# Design review: a minibinder for a bacterial PC4 domain protein

The target is a bacterial transcriptional coactivator p15 (PC4) C-terminal domain-containing protein.

Target sequence: MMAFKYEITERIAVLSTNSSGWERQLNLISWNDHEPKYDIRDWSPDGSKMGKGISMTKEDLIALKGILDDMEL

Starting binder sequence: SNPRKDALESLEFYYILALAIDEFQIRKLEASDDDSPDKRRELRDLRKSAAKYKRFIAATRKAIAEIEAEIAAQ

The two are predicted to dock like this:
Amino acid sequence: MMAFKYEITERIAVLSTNSSGWERQLNLISWNDHEPKYDIRDWSPDGSKMGKGISMTKEDLIALKGILDDMEL
Amino acid sequence: SNPRKDALESLEFYYILALAIDEFQIRKLEASDDDSPDKRRELRDLRKSAAKYKRFIAATRKAIAEIEAEIAAQ
């Protein structure tokens, strides 16, 4: 029986922290031993619980960079 | 803080981000000079994905608004 598995291969940044202590993080994550993908995801304060997030291909990341470059922030 | 509202707001954020990526890729592909069957298929898939995220965002916002109304009635 295969168990769900992930490994954070690189911790890149904490983007924000909410009032409950959850952190929105940018990481490289290997899902089920596959090539690592960029991941933006909410994590519990002690890092034990994985929240909602988005796993990004290289094309997704390029699209996100293009969006951000075009925005007035 | 309301844990149910917090979870829904987290979901909303990631759906909005996913939609933004789809819409950027749609605009980029629409602007290309490519007129191939591959382009048409990719556009169809992207538009389907974007429509999905729009529905998810609408449902999530409705759920959040219902919780906010419940809190305001207290």

Every verdict on binding here, like every structure, comes from calculation rather than measurement.

## 1. Leu11Glu

Leu11 lies on helix 1 of the starting binder, which has no reliable docked position from which to read contacts. Replacing it with glutamate gives a large predicted gain, and this variant becomes the current lead. Glu11 rests against target Lys52, so attraction between opposite charges probably helps to place the helix.

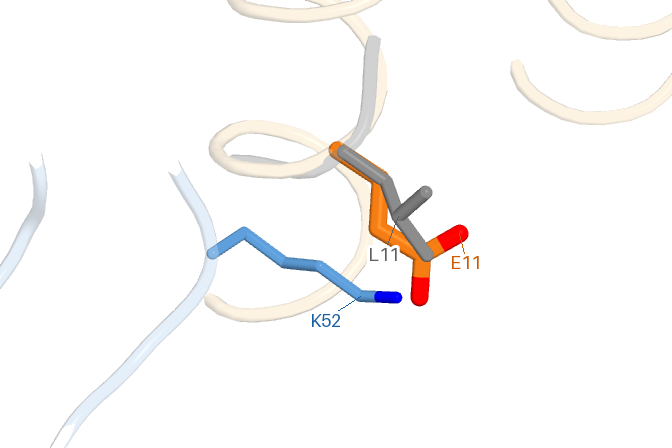
Leu11Glu beside target Lys52, with the old side chain in gray, the new one in orange and target residues in blue. Each close-up shows one of several predicted models, with close polar atoms joined by dashes; the text counts only contacts that most of the models share.

## 2. Phe13Leu/Tyr14Phe

On helix 1, Phe13 lies against target Arg24. Its neighbor Tyr14 contacts target Arg24, Ile40, Arg41, Asp42, Lys52, Gly53 and Ile54, all in strands, and hydrogen-bonds to Arg24, Asp42 and the Arg41 backbone. Changing both is predicted to be very damaging. The binder no longer docks convincingly, though this variant alone cannot apportion the loss between the substitutions.

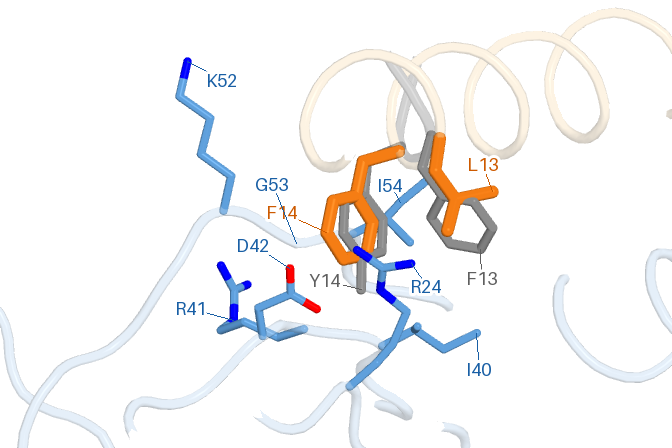
Phe13Leu/Tyr14Phe with target residues including Arg24, Asp42 and Ile54.

## 3. Tyr14Phe

This substitution removes only the hydroxyl through which Tyr14 hydrogen-bonds to the target. Predicted affinity is lower than for the current lead. Phe14 touches the same target residues but makes none of the hydrogen bonds, suggesting that the ring seats the binder and the hydroxyl secures it. The steeper loss in variant 2 implies an added cost from Phe13Leu.

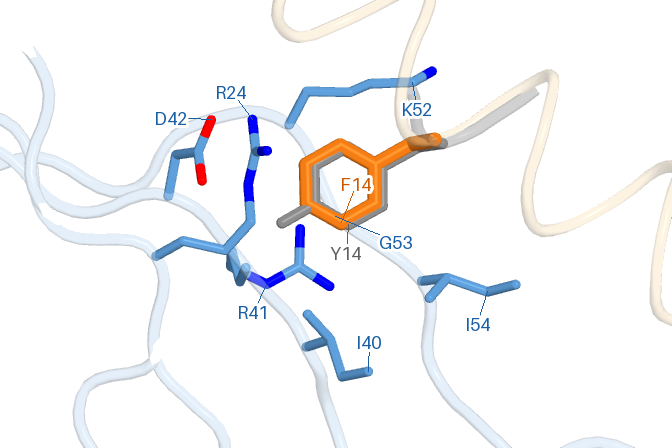
Tyr14Phe among target Arg24, Arg41, Asp42 and their neighbors.

## 4. Tyr14Arg/Gln25Arg

Arginine replaces both Tyr14, on the target's strands, and Gln25, which hydrogen-bonds to target Asp60 from farther along helix 1. The calculation strongly disfavors the pair. No dependable complex emerges, so any attraction between Arg25 and target Asp60 appears insufficient to offset the disruption.

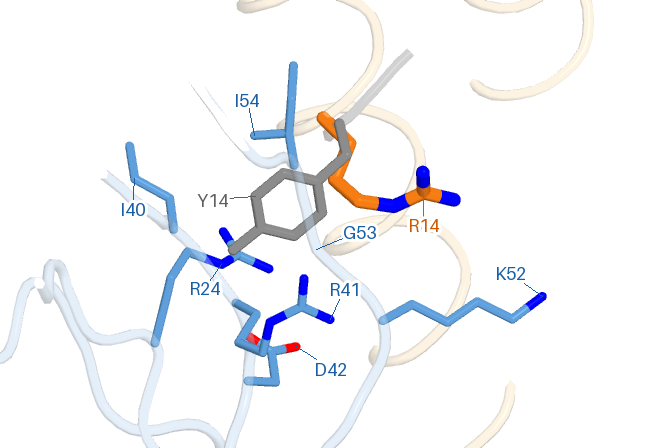
The Tyr14Arg substitution near target Arg24, Asp42 and Lys52.

## 5. Ser10Thr

Ser10, on helix 1, hydrogen-bonds to target Asp42. Threonine keeps a hydroxyl and adds a methyl group. The result is a large predicted loss, with the binder's placement now uncertain. The branched side chain may crowd the site or turn the hydroxyl away from its partner, and it is also less suited to a helix.

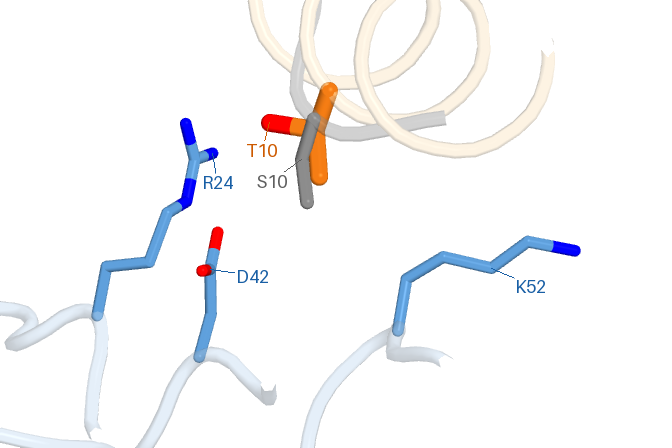
Ser10Thr with target Arg24, Asp42 and Lys52.

## 6. Leu17Ile/Phe24Ile

Within helix 1, Leu17 grazes target Ile40, Ile54 and Leu64, while Phe24 covers Ala63, Gly66 and Ile67 on a target helix. Isoleucine at both positions is expected to reduce affinity sharply. The model finds no convincing arrangement. Branching near the backbone and loss of the flat ring are both possible causes.

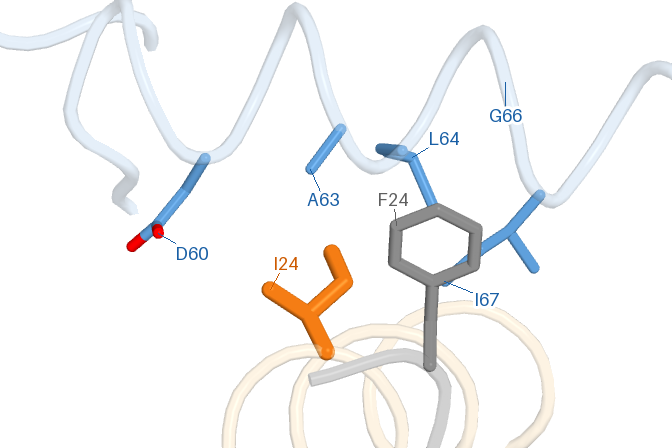
The Phe24Ile substitution facing target Ala63, Gly66, Ile67 and nearby residues.

## 7. Tyr14Gln/Ala18Leu

Glutamine replaces the Tyr14 ring on the target's strands, and leucine enlarges Ala18, which lightly contacts target Ile54 one helical turn later. Predicted affinity falls steeply, and the docking becomes unreliable. Glutamine may fill too little space, or leucine too much, but the effects are not separated.

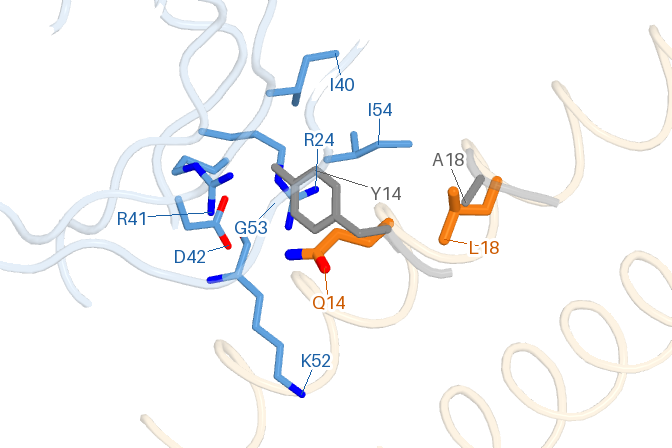
Tyr14Gln/Ala18Leu with target residues including Arg24, Asp42 and Ile54.

## 8. Tyr14Ile

Here Tyr14, the partner of target Arg24 and Asp42, becomes a branched aliphatic residue. This is predicted to be highly damaging. The lack of a credible bound structure suggests that hydrophobicity alone cannot replace the reach and flat shape of the ring.

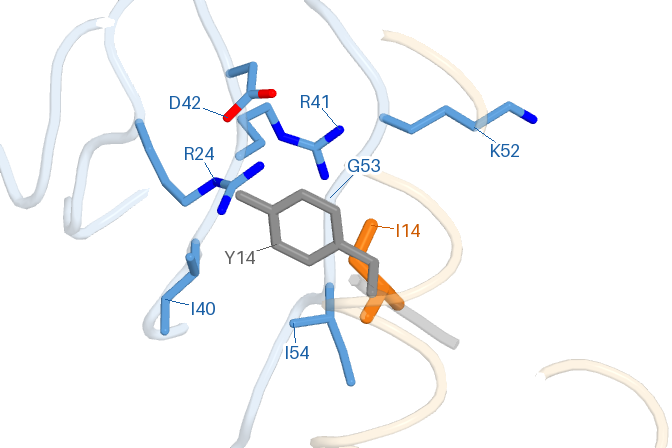
Tyr14Ile near target Arg24, Ile40, Asp42 and Ile54.

## 9. Tyr14Arg/Glu42Gly

Arginine takes the place of Tyr14 against the target's strands, while glycine replaces binder Glu42, a helix 2 residue close to the similarly charged target Glu59. A large predicted loss follows, and no binding mode can be trusted. Any relief of repulsion is probably outweighed by losing the tyrosine, and glycine may also loosen helix 2.

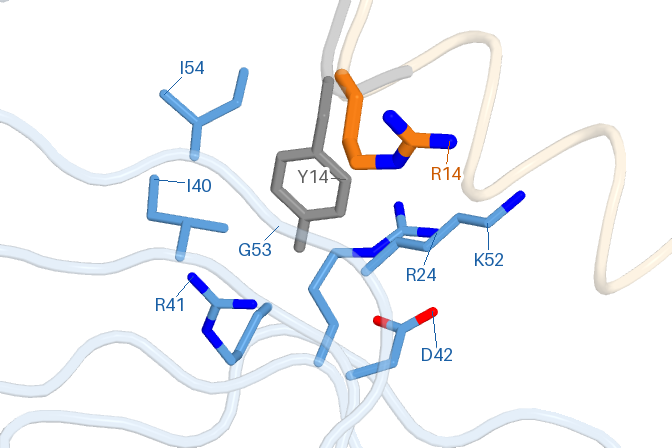
The Tyr14Arg substitution with target Arg24, Arg41, Asp42 and Lys52.

## 10. Phe13Trp

Binder Phe13 leans on target Arg24, and tryptophan offers a larger aromatic face. The substitution is heavily disfavored by the calculation, which no longer places the binder reliably. Although tryptophan often stacks well with arginine, its fused rings may not fit this site.

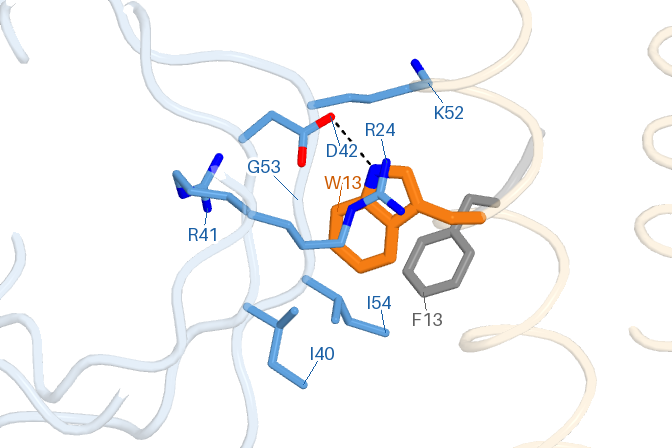
Phe13Trp with target Arg24 and nearby strand residues.

## 11. Phe24Tyr

A hydroxyl is added to the Phe24 ring, which lies over target Ala63, Gly66 and Ile67. The change is predicted to be advantageous, and Tyr24 joins Glu11 in the current lead. The ring keeps its partners, and binder Gln25 now also contacts target Ala63. No hydrogen bond from the new hydroxyl to the target appears, so the benefit may come from a subtle reseating of the helix.

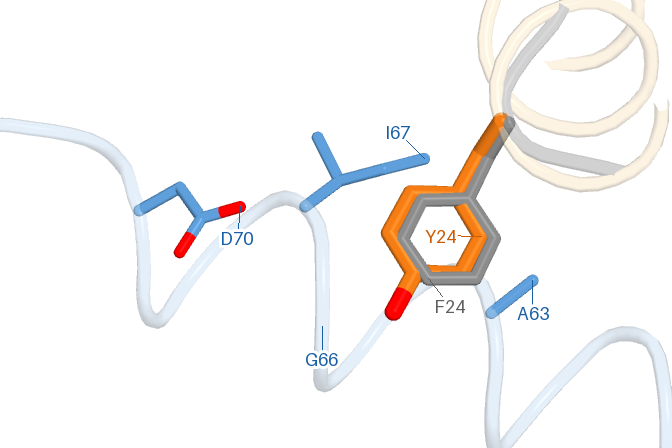
Phe24Tyr with target Ala63, Gly66, Ile67 and Asp70.

## 12. Ala20Phe

Ala20, on helix 1, only brushes target Ile67. With phenylalanine there, predicted affinity is much lower. The complex loses its defined geometry, possibly because a bulky ring holds the binder and target helices apart.

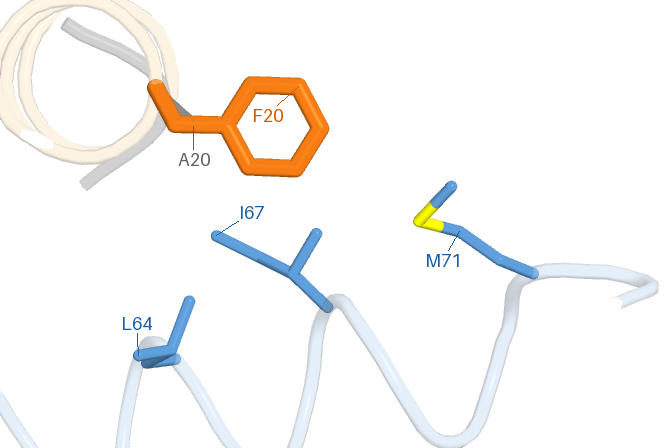
Ala20Phe with target Leu64, Ile67 and Met71.

## 13. Tyr14Arg

The only residue changed is Tyr14, with its hydrogen bonds to target Arg24, Asp42 and the Arg41 backbone. Arginine is expected to reduce affinity greatly. No reliable docking remains, so this substitution could by itself account for variants 4 and 9. A flexible cation is probably a poor match for a site bordered by target Arg24 and Lys52.

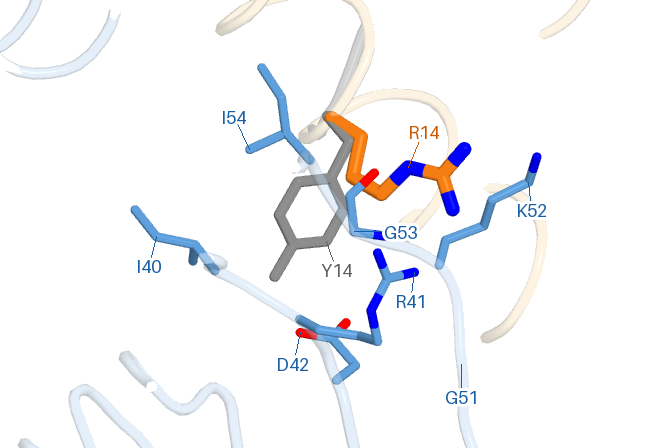
Tyr14Arg laid onto the earlier design's pose, near target Arg41, Asp42 and Lys52.

## 14. Glu11Lys

This substitution reverses the charge of Glu11, next to target Lys52. It produces a large predicted loss. Lys11 still contacts target Lys52, which points to repulsion between like charges and supports the electrostatic reading of variant 1.

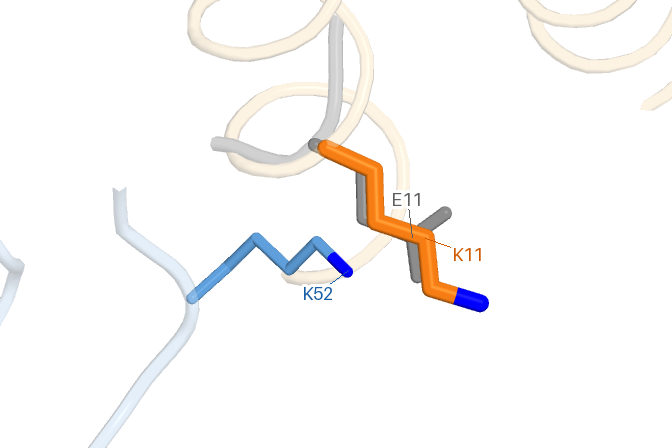
Glu11Lys beside target Lys52.

## 15. Leu17Ile

In the current lead, Leu17 sits against target Ile54. Its isomer isoleucine is strongly disfavored by the calculation, leaving the interface unresolved. Since size is unchanged, the position of the branch probably matters. This substitution could explain variant 6, and the effect of Phe24Ile alone stays unknown.

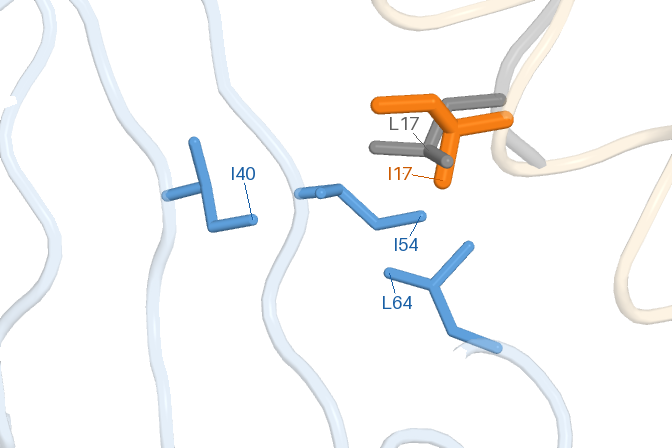
Leu17Ile with target Ile40, Ile54 and Leu64.

## 16. Glu12Lys/Phe56Gln

Neither Glu12 on helix 1 nor Phe56 on helix 2 makes a consistent contact with the target. Replacing them together is expected to enhance affinity, and both substitutions enter the current lead. Lys12 and Gln56 also lack persistent target partners, so contacts do not explain the gain, and neither can be credited individually.

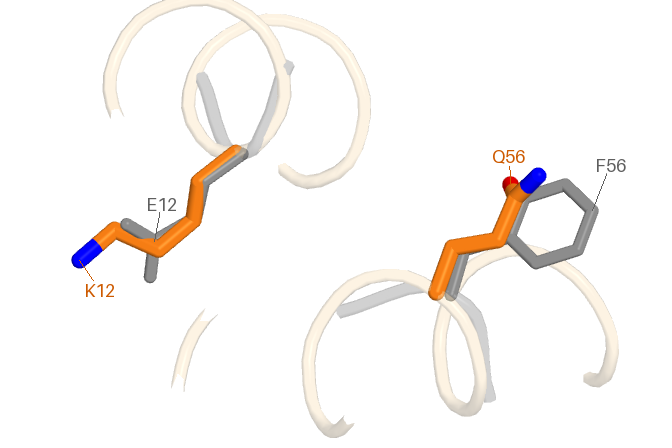
Glu12Lys/Phe56Gln, with no target residue close enough to be drawn.

## 17. Tyr14Leu

In the updated lead, Tyr14 still lies across the target's strands and hydrogen-bonds to target Arg24 and Asp42. Leucine is predicted to be severely damaging. The binder has no well-defined placement, probably because leucine, like isoleucine, supplies neither ring nor hydroxyl.

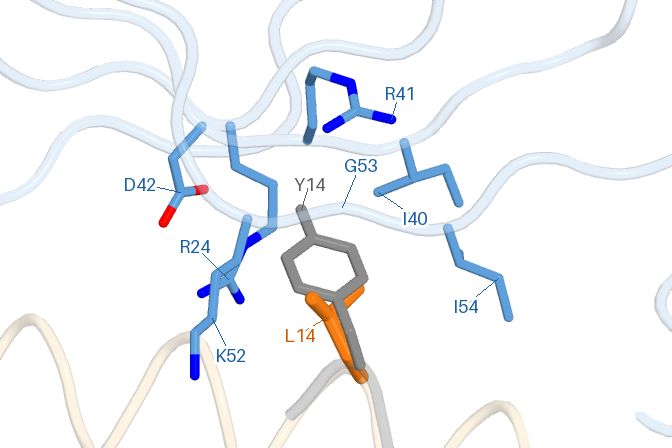
Tyr14Leu among target Arg24, Ile40, Asp42 and Ile54.

## 18. Tyr14Arg

Arginine again replaces Tyr14 beside target Arg24 and Asp42, now in a binder carrying Lys12 and Gln56. Predicted affinity is far lower, and no trustworthy complex forms. Those additions do not appear to lessen the dependence on tyrosine.

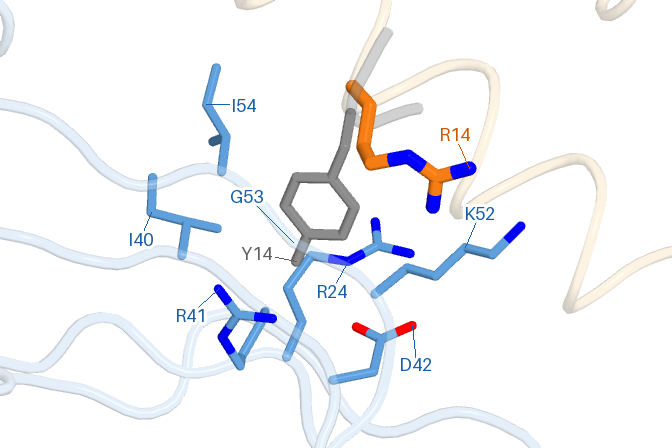
Tyr14Arg with target residues including Arg24, Asp42 and Lys52.

## 19. Ile21Arg

Ile21, on helix 1, rests against target Asp60, and arginine introduces a positive charge near that acid. The outcome is a large predicted loss, with the bound position uncertain. Nearby target Ile54, Ala63 and Ile67 are nonpolar, so burying a long, charged side chain may cost more than a salt bridge could repay.

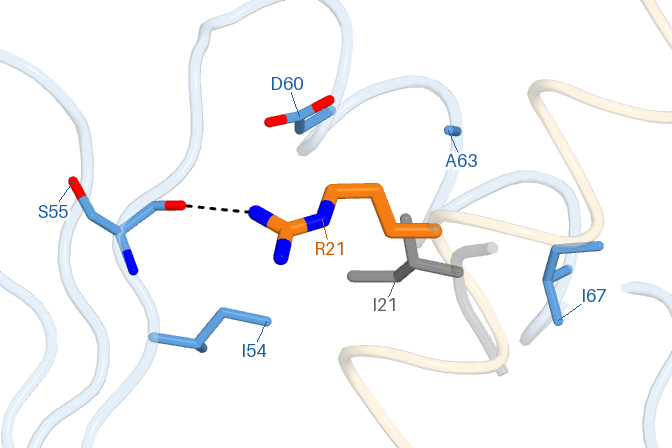
Ile21Arg with target Ile54, Ser55, Asp60, Ala63 and Ile67.

## The best design and what this target wants

The best design is variant 16, which carries Leu11Glu/Glu12Lys/Phe24Tyr/Phe56Gln. Its interface is modelled with confidence, and its predicted affinity is far higher than that of the start.

Final binder sequence: SNPRKDALESEKFYYILALAIDEYQIRKLEASDDDSPDKRRELRDLRKSAAKYKRQIAATRKAIAEIEAEIAAQ

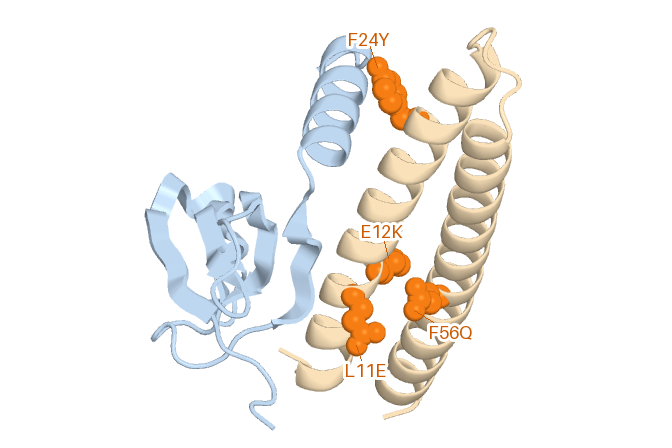
The final complex, with the target in pale blue, the binder in pale orange and side chains that differ from the start as orange spheres.

The predictions favor a binder whose first helix spans the target's strands and the adjoining helix. On the strands, they call for tyrosine at binder position 14, with its ring against the surface and its hydroxyl bonded to target Arg24 and Asp42. Phenylalanine preserves the docking at a cost, while every variant with a nonaromatic residue there loses it. Around this anchor, the preferred binder residues are serine at 10 for target Asp42, glutamate at 11 for target Lys52, phenylalanine at 13 for target Arg24 and leucine at 17 for target Ile54.

Against the target helix, the calculation favors a small residue at binder position 20, nonpolar isoleucine at 21 and tyrosine at 24. The final model also has hydrogen bonds from binder Gln25 to target Asp60 and the Glu59 backbone, and from binder Asp6 to target Ser20 in a loop, although no variant isolates either position. Binder Lys12 and Gln56 are favored as a pair, for reasons that remain unclear.

The predictions argue against positive charge at binder positions 11, 14 and 21, branching next to the backbone at 10 and 17, and added aromatic bulk at 13 and 20. Even conservative substitutions on this face can bring large predicted losses, so side-chain shape deserves as much attention as chemical class.